The target is the ribosomal silencing factor RsfS: MRDLAVAALEDAKGQDIQVIDLADRSSFADYMIIVSGTSTRQVKAMSDRLIDNVRAHGIRPLGVEGAREAEWILVDLADVVVHLMLPQTRAFYNLEKLWAAPPASRSLRA

The starting design is a 75-residue minibinder: SSEDEEAAFEVILEAAKVYRSPNPSPEEIEEAIKAAEEEVKRLKASPKSYRVLIFILEPLIKELRKLLEEVKAAQ

In silico complex, binder last:
Amino acid sequence: MRDLAVAALEDAKGQDIQVIDLADRSSFADYMIIVSGTSTRQVKAMSDRLIDNVRAHGIRPLGVEGAREAEWILVDLADVVVHLMLPQTRAFYNLEKLWAAPPASRSLRA
Amino acid sequence: SSEDEEAAFEVILEAAKVYRSPNPSPEEIEEAIKAAEEEVKRLKASPKSYRVLIFILEPLIKELRKLLEEVKAAQ
Repeated sequence: MRDLAVAALEDAKGQDIQVIDLADRSSFADYMIIVSGTSTRQVKAMSDRLIDNVRAHGIRPLGVEGAREAEWILVDLADVVVHLMLPQTRAFYNLEKLWAAPPASRSLRA
Repeated sequence: SSEDEEAAFEVILEAAKVYRSPNPSPEEIEEAIKAAEEEVKRLKASPKSYRVLIFILEPLIKELRKLLEEVKAAQ
């Protein structure tokens, strides 16, 4: 699922695709993918293309939620969660900070 | 259902706004925590699964509680 979702987002010209390994921080998902679109139209188009691609591989999204006319679209692919966002929305919320914490004590040895 | 999703996103965005504020008051942080916790309860009580929205809200509440402690200690 992860590689399929990333390929679909790259094909849709998504920007700054980041994949976060959720490890033990989620009871239901293995990866979170965050991608930027340059406009609400591109965010919507990327979401539609992602959904079409996963459906073509026999996978039905468990949920698709959007906020404020596609400033942020969230696609639940079960083991992968995809956030499609405008850059200002992504920077403001900063999902990477909330979940991309490194293993403890790594920074203490740098 | 779309109204439920939009309400949840509004709570998330408002909480993030407080979290990113350069000088939030303890009262602002407490209100953001209360709103986010109430939203988690509302989403959990819904017949539709909102598991990803809850997954976003819960770490944000944790970060807001850390921020609240930092702001109180600076006063």

The site on RsfS is a largely hydrophobic surface, with M32, W72, L74, V81 and H83 on strands, F92, Y93, L98 and W99 on helices, and L22 and F28 on loops. Charged groups, including E65, R68 and D76, lie around it. The binder's helix 1 runs from the target's E65 past W72 to F92, while its helix 3 covers F28, L74 and W99. All structures described here, and every gain, loss or tie in affinity, are computed rather than measured. Each variant is built on and compared with the reference, the best design up to that point.

The F9V+F55H variant is predicted to lose affinity for the target. In the starting design, the binder's F9 lies against the target's E65, G66, A67, W72 and L74, and its F55 sits among target residues that include L22, F28, M32 and W99. Valine is shorter and histidine more polar, so either could weaken a hydrophobic patch. The variant has no reliably modelled binding mode, however, and the two effects cannot be separated. The starting design remains the reference.

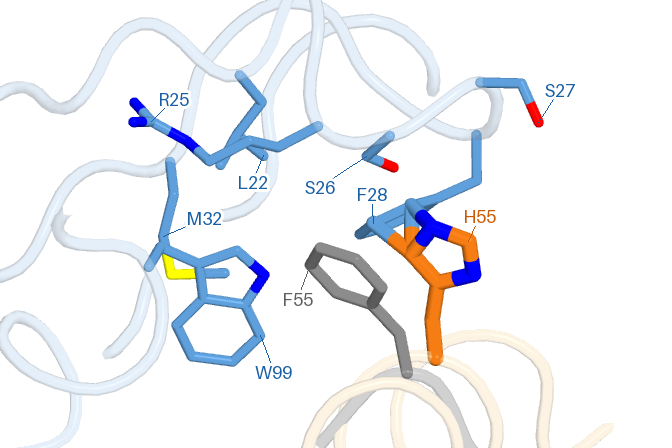
F55H near the target's L22, F28, M32 and W99, with the old side chain in gray, the new one in orange and target residues in blue. Each close-up shows one of several predicted models, with close polar atoms joined by dashes; the text follows the consensus of the predictions, so the two can differ.

With L13H, the binder is computed to bind far more strongly than the reference. Its leucine only grazes the target's R68 and F92, whereas histidine rests against F92 and hydrogen-bonds to Y93. A polar ring probably suits this spot because it offers both a flat face and a hydrogen-bonding edge. Elsewhere, the binder's E5 escapes a like-charge approach to the target's E65 and bonds to the backbone of G66, while binder K48 forms a salt bridge with E65. L13H is carried forward.

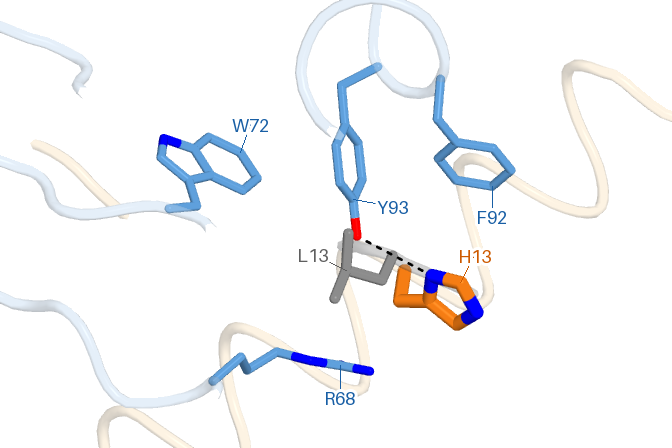
L13H with the target's R68, W72, F92 and Y93.

The binder with P59A should, by prediction, hold the target more avidly than the reference. Proline and alanine both touch the target's W99, but proline lacks a backbone NH and fits poorly within a helix, so alanine may let helix 3 seat better. The binder's R51 gains a hydrogen bond to the backbone of target F28, and its K17 and L53 meet target F92 and E65 respectively, although the K48 salt bridge is lost. P59A joins the reference.

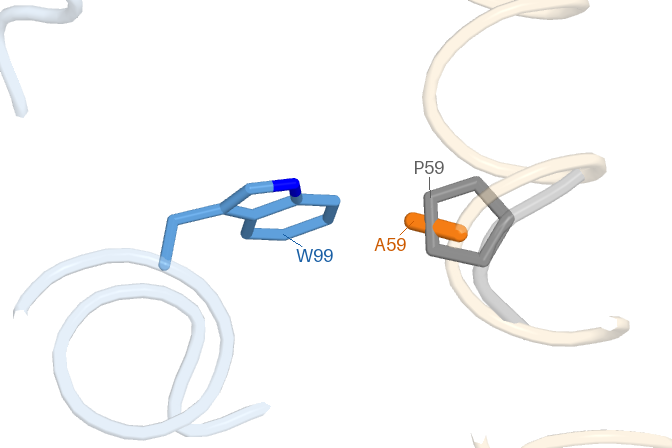
P59A beside the target's W99.

For S2L, the calculation gives essentially no change in affinity. The binder's serine, near the start of helix 1, only brushes the target's R68, and leucine makes fuller contact with it. Added contact with a flexible, charged side chain at the rim apparently counts for little. The substitution is not kept.

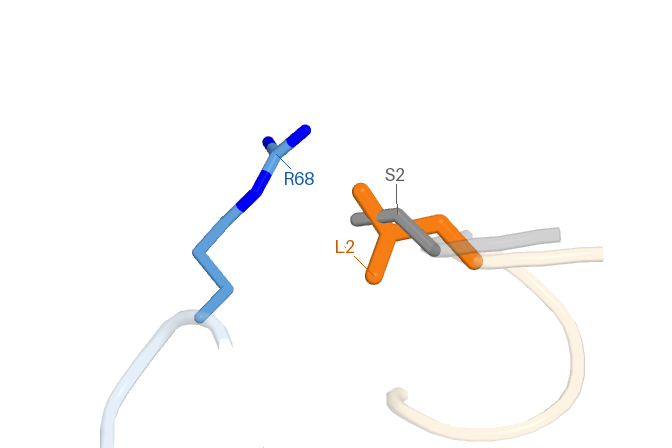
S2L beside the target's R68.

In the H13V variant, the modelled interaction is greatly weakened. Valine touches the target's Y93 but cannot hydrogen-bond to it, and it gives up the contact with F92. The binder's neighbouring I12 and A16 also lose their contacts with target Y93 and F92 respectively. Since leucine and valine both fare much worse than histidine, the position seems to need more than aliphatic bulk. H13 stays.

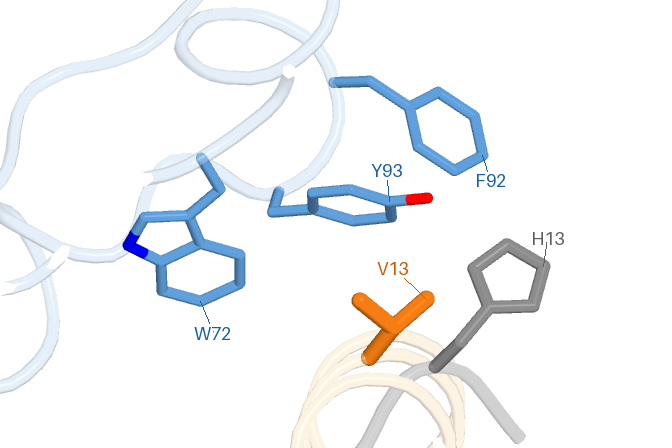
H13V with the target's W72, F92 and Y93.

The A16G variant is expected to lose a great deal of affinity. The methyl group of the binder's A16 fits against the target's F92 and Y93, while glycine retains only a faint contact with F92. Removing the methyl probably leaves a gap at the aromatic rings, and glycine also makes a helix less stable. A very small side chain can thus matter greatly, and the alanine is retained.

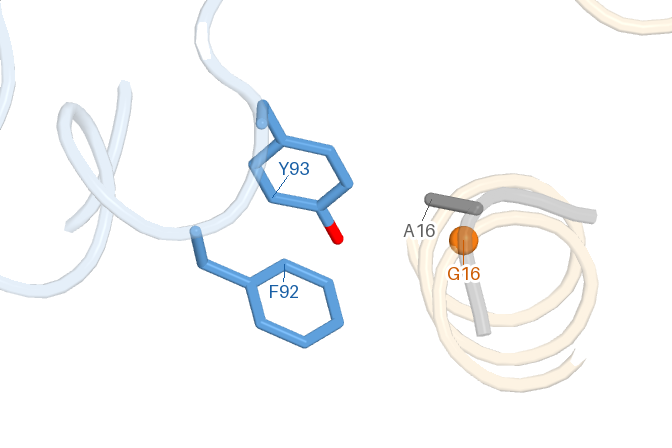
A16G next to the target's F92 and Y93.

With Y50Q+E70D, the binder is predicted to bind more weakly than the reference. Its loop residue Y50 leans on the target's E65, which glutamine scarcely reaches. On helix 3, aspartate preserves the salt bridge from binder position 70 to the target's R106 and adds a hydrogen bond to S105, but loses the packing against R106. The binder's R51 also loses its bond to target F28, and its E63 parts from target L98. Either shortened side chain could be responsible, and neither is kept.

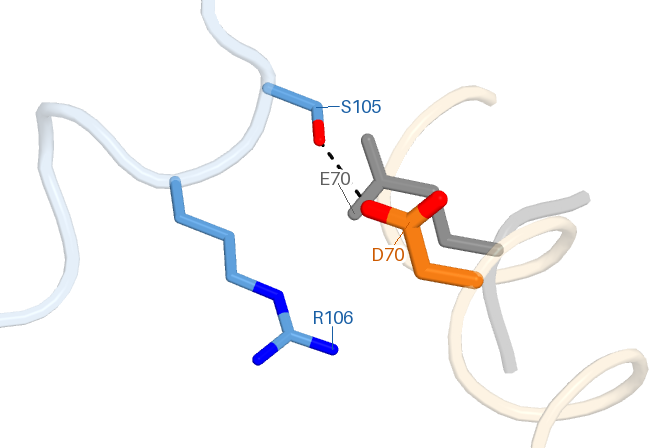
E70D with the target's S105 and R106.

The binder with F9H+R20A is expected to hold the target far less avidly. Of the target's E65, G66, W72 and L74, all touched by the binder's F9, histidine keeps only W72. Alanine at position 20 gives up both the arginine's packing against target F92 and its hydrogen bond to that residue's backbone. The bond from binder H13 to target Y93 disappears too. Helix 1 thus appears to loosen at both ends, though the share of each substitution is unknown. The reference is unchanged.

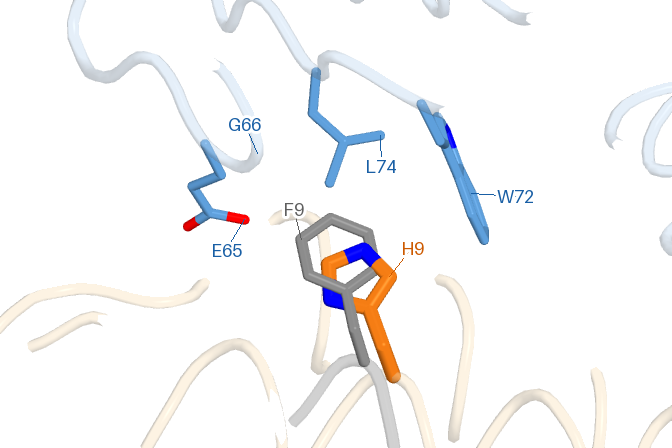
F9H with the target's E65, G66, W72 and L74.

For E63L, the prediction is a large loss in affinity. Leucine maintains the contact of the binder's glutamate with the target's L98 and adds one with L108, while binder I56 loses touch with target H83. That slip may indicate a shift of helix 3, but the contacts do not explain a loss of this size. Even next to target leucines, a more hydrophobic residue need not help. E63 is retained.

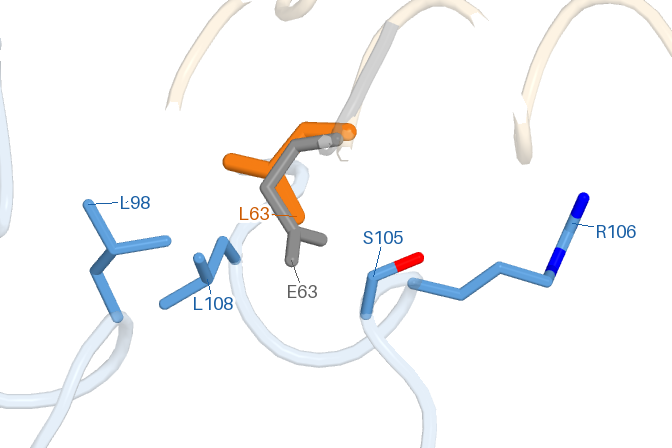
E63L with the target's L98, S105, R106 and L108.

In the E6R variant, the computed strength of the interaction is about the same. The binder's E6 forms a salt bridge with the target's R68 but also sits near the like-charged E69. Arginine trades these for a like-charge approach to R68, and binder F55 loses contact with target M32. Tolerance of a charge reversal suggests that this salt bridge contributes little overall. The reference keeps E6.

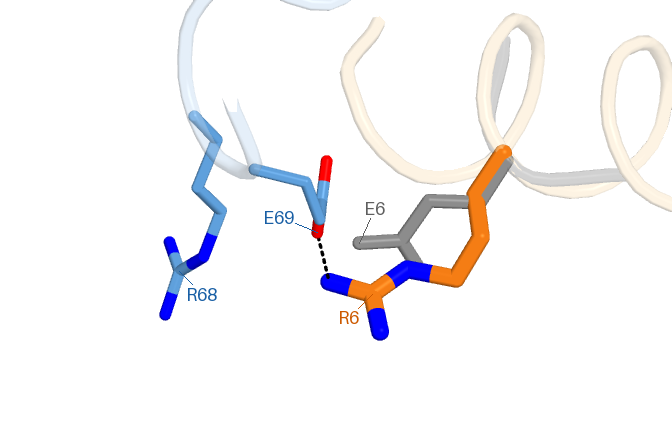
E6R near the target's R68 and E69.

The E5Y+R20N variant is predicted to lose much of its affinity. Tyrosine still lies against the target's E65 but lacks the hydrogen bond from binder E5 to the backbone of target G66. Asparagine keeps the bond to the backbone of target F92 without the arginine's packing. The binder's F9, H13 and A16 lose, respectively, the E65 contact, the Y93 hydrogen bond and the F92 contact. New contacts, such as binder Y19 with target K97, evidently do not compensate, and the pair is dropped.

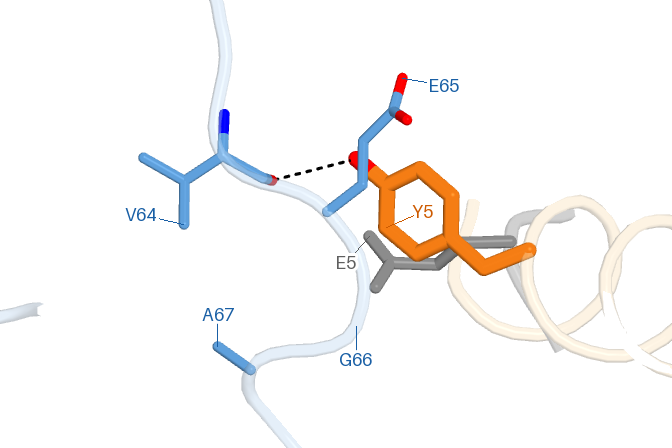
E5Y with the target's V64, E65, G66 and A67.

With R20N alone, the binder is computed to bind more weakly than the reference. Again the hydrogen bond to the backbone of target F92 survives while the packing is lost. The binder's A16 and K17 also leave F92, and its H13 touches target Y93 without bonding to it. The long hydrocarbon stem of arginine therefore seems to matter as well as its polar tip. The decline is smaller than with E5Y+R20N, which suggests that E5Y carries its own cost. R20N is not adopted.

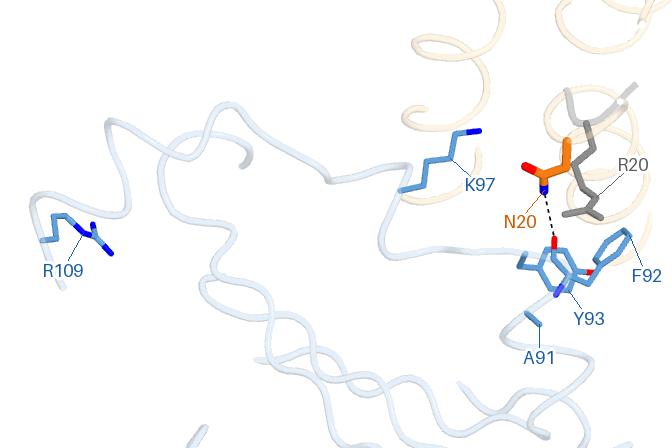
R20N with the target's A91, F92, Y93, K97 and R109.

The binder with I12F+K17R should, by prediction, hold the target far less avidly. Phenylalanine keeps the isoleucine's contacts with the target's W72 and Y93 and reaches L95 as well, while arginine hardly meets F92, against which the lysine rested. The binder also loses the contacts of A16 with target F92 and V52 with target F28, along with the E6 salt bridge. The larger ring may push the binder out of position, but its effect is not isolated from that of K17R. Both are discarded.

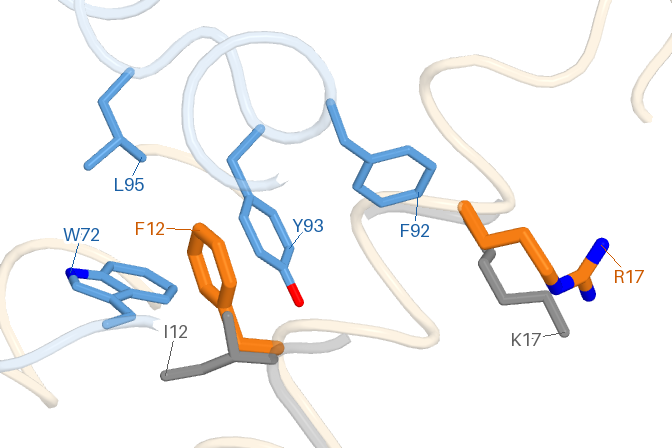
I12F+K17R with the target's W72, F92, Y93 and L95.

For Y19D+P22Y, the calculation gives a loss in affinity. The binder's Y19 rests against the target's L98, and its loop residue P22 just grazes target R109. Neither replacement makes a lasting contact, and binder K17 loses touch with target F92. Aspartate is a poor partner for a leucine, and removing proline may loosen the loop, so either could contribute. The reference stands.

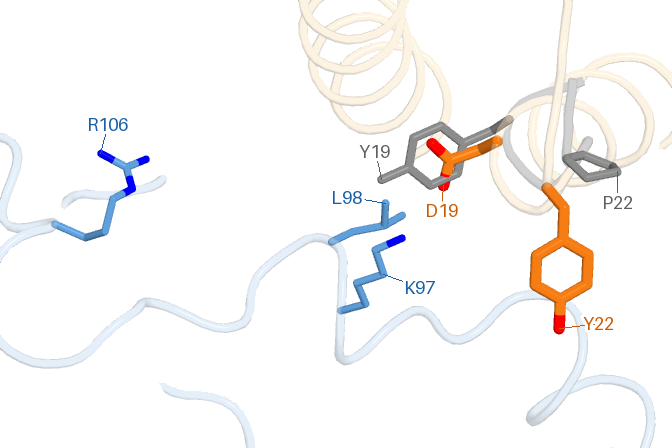
Y19D+P22Y with the target's K97, L98 and R106.

In the R20K+F55M variant, the modelled interaction is strengthened. Lysine reproduces both the packing and the backbone hydrogen bond at the target's F92. Methionine keeps the phenylalanine's contacts with target F28, M32 and W99 and exchanges S26 for L22, perhaps because a flexible chain follows this hydrophobic pocket better than a rigid ring. The gain comes even though binder R51 and V52 lose their bond and contact, respectively, to target F28, and binder K17 leaves F92. Both substitutions are carried forward together.

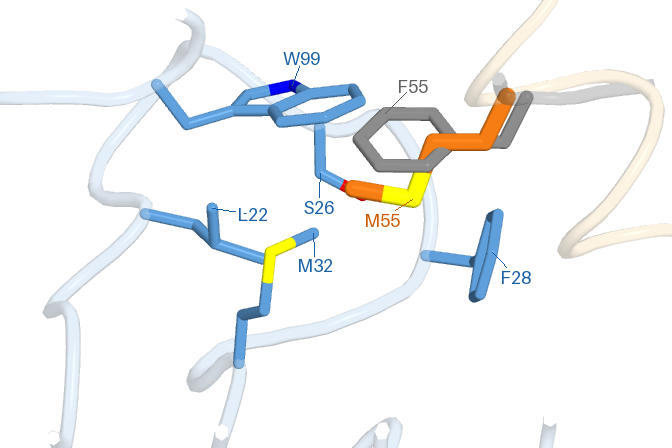
F55M among the target's L22, S26, F28, M32 and W99.

The K66A variant is expected to keep roughly the affinity of the reference. Neither lysine nor alanine at this position on the binder's helix 3 makes a persistent contact with the target. Both residues are comfortable in a helix, which probably explains the indifference. The lysine stays.

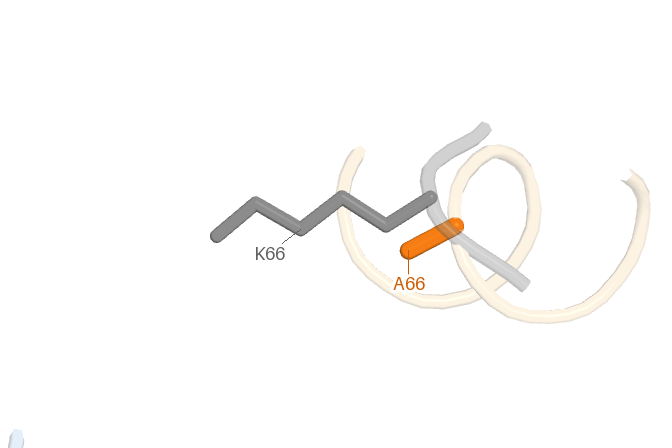
K66A, with no target residue close enough to be drawn.

With S2L+K20R, the binder is predicted to bind about as strongly as the reference. In that design the binder's S2 hydrogen-bonds to the target's R68, which leucine only skims. Arginine engages target F92 just as lysine does, while binder K17 returns to F92 and binder R51 bonds to the backbone of target A78. Since S2L was neutral earlier, lysine and arginine appear interchangeable at position 20, pointing to F55M as the likely source of the gain from R20K+F55M. The pair is not kept.

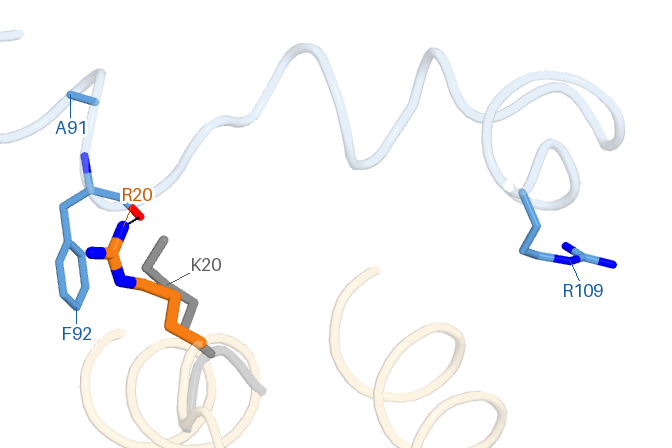
K20R with the target's A91, F92 and R109.

The binder with E6K is expected to hold the target about as avidly as the reference. The salt bridge from binder E6 to the target's R68 disappears, and lysine finds no stable partner. Like E6R, this result suggests that a charge pair at the rim, where water competes for both groups, adds little. The reference is unchanged.

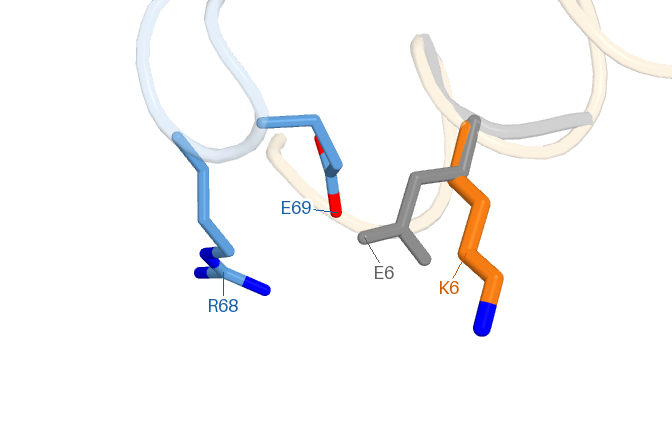
E6K near the target's R68 and E69.

The best design overall carries L13H+R20K+F55M+P59A and is predicted to bind far more strongly than the starting design, with a confidently modelled interface. Its sequence is: SSEDEEAAFEVIHEAAKVYKSPNPSPEEIEEAIKAAEEEVKRLKASPKSYRVLIMILEALIKELRKLLEEVKAAQ

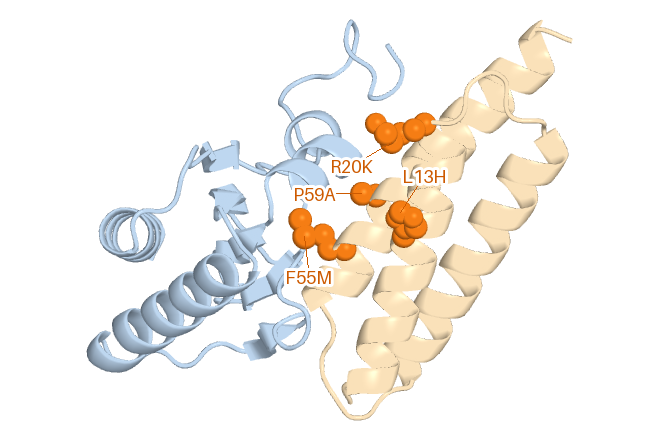
The whole final complex, with the target in pale blue, the binder in pale orange and the side chains that differ from the start as orange spheres.

The predictions favor a binder whose helix 1 fits closely around the target's F92 and Y93. This calls for histidine at binder position 13 to pack and hydrogen-bond, alanine at 16, and a long lysine or arginine at 20 that both lies against F92 and bonds to its backbone. The binder's F9 and I12 cover the target's W72, and its E5 bonds to the backbone of G66. These three are best retained, although each was changed only alongside another residue. On helix 3, the predictions favor flexible, hydrophobic methionine at 55 in the pocket of target L22, F28, M32 and W99, alanine at 59, and the original glutamate at 63. The binder's V52, L53 and I56 cover the target's strands and its R51 pairs with D76, but none of these was varied.

The choices to avoid, according to the predictions, are leucine or valine at binder position 13, glycine at 16, a short side chain at 20, proline at 59 and leucine at 63. Binder positions 2, 6 and 66 tolerate the substitutions tried and offer no computed gain. Close fit at the target's aromatic and hydrophobic residues appears to count for more than added bulk or charge pairing with R68 at the rim.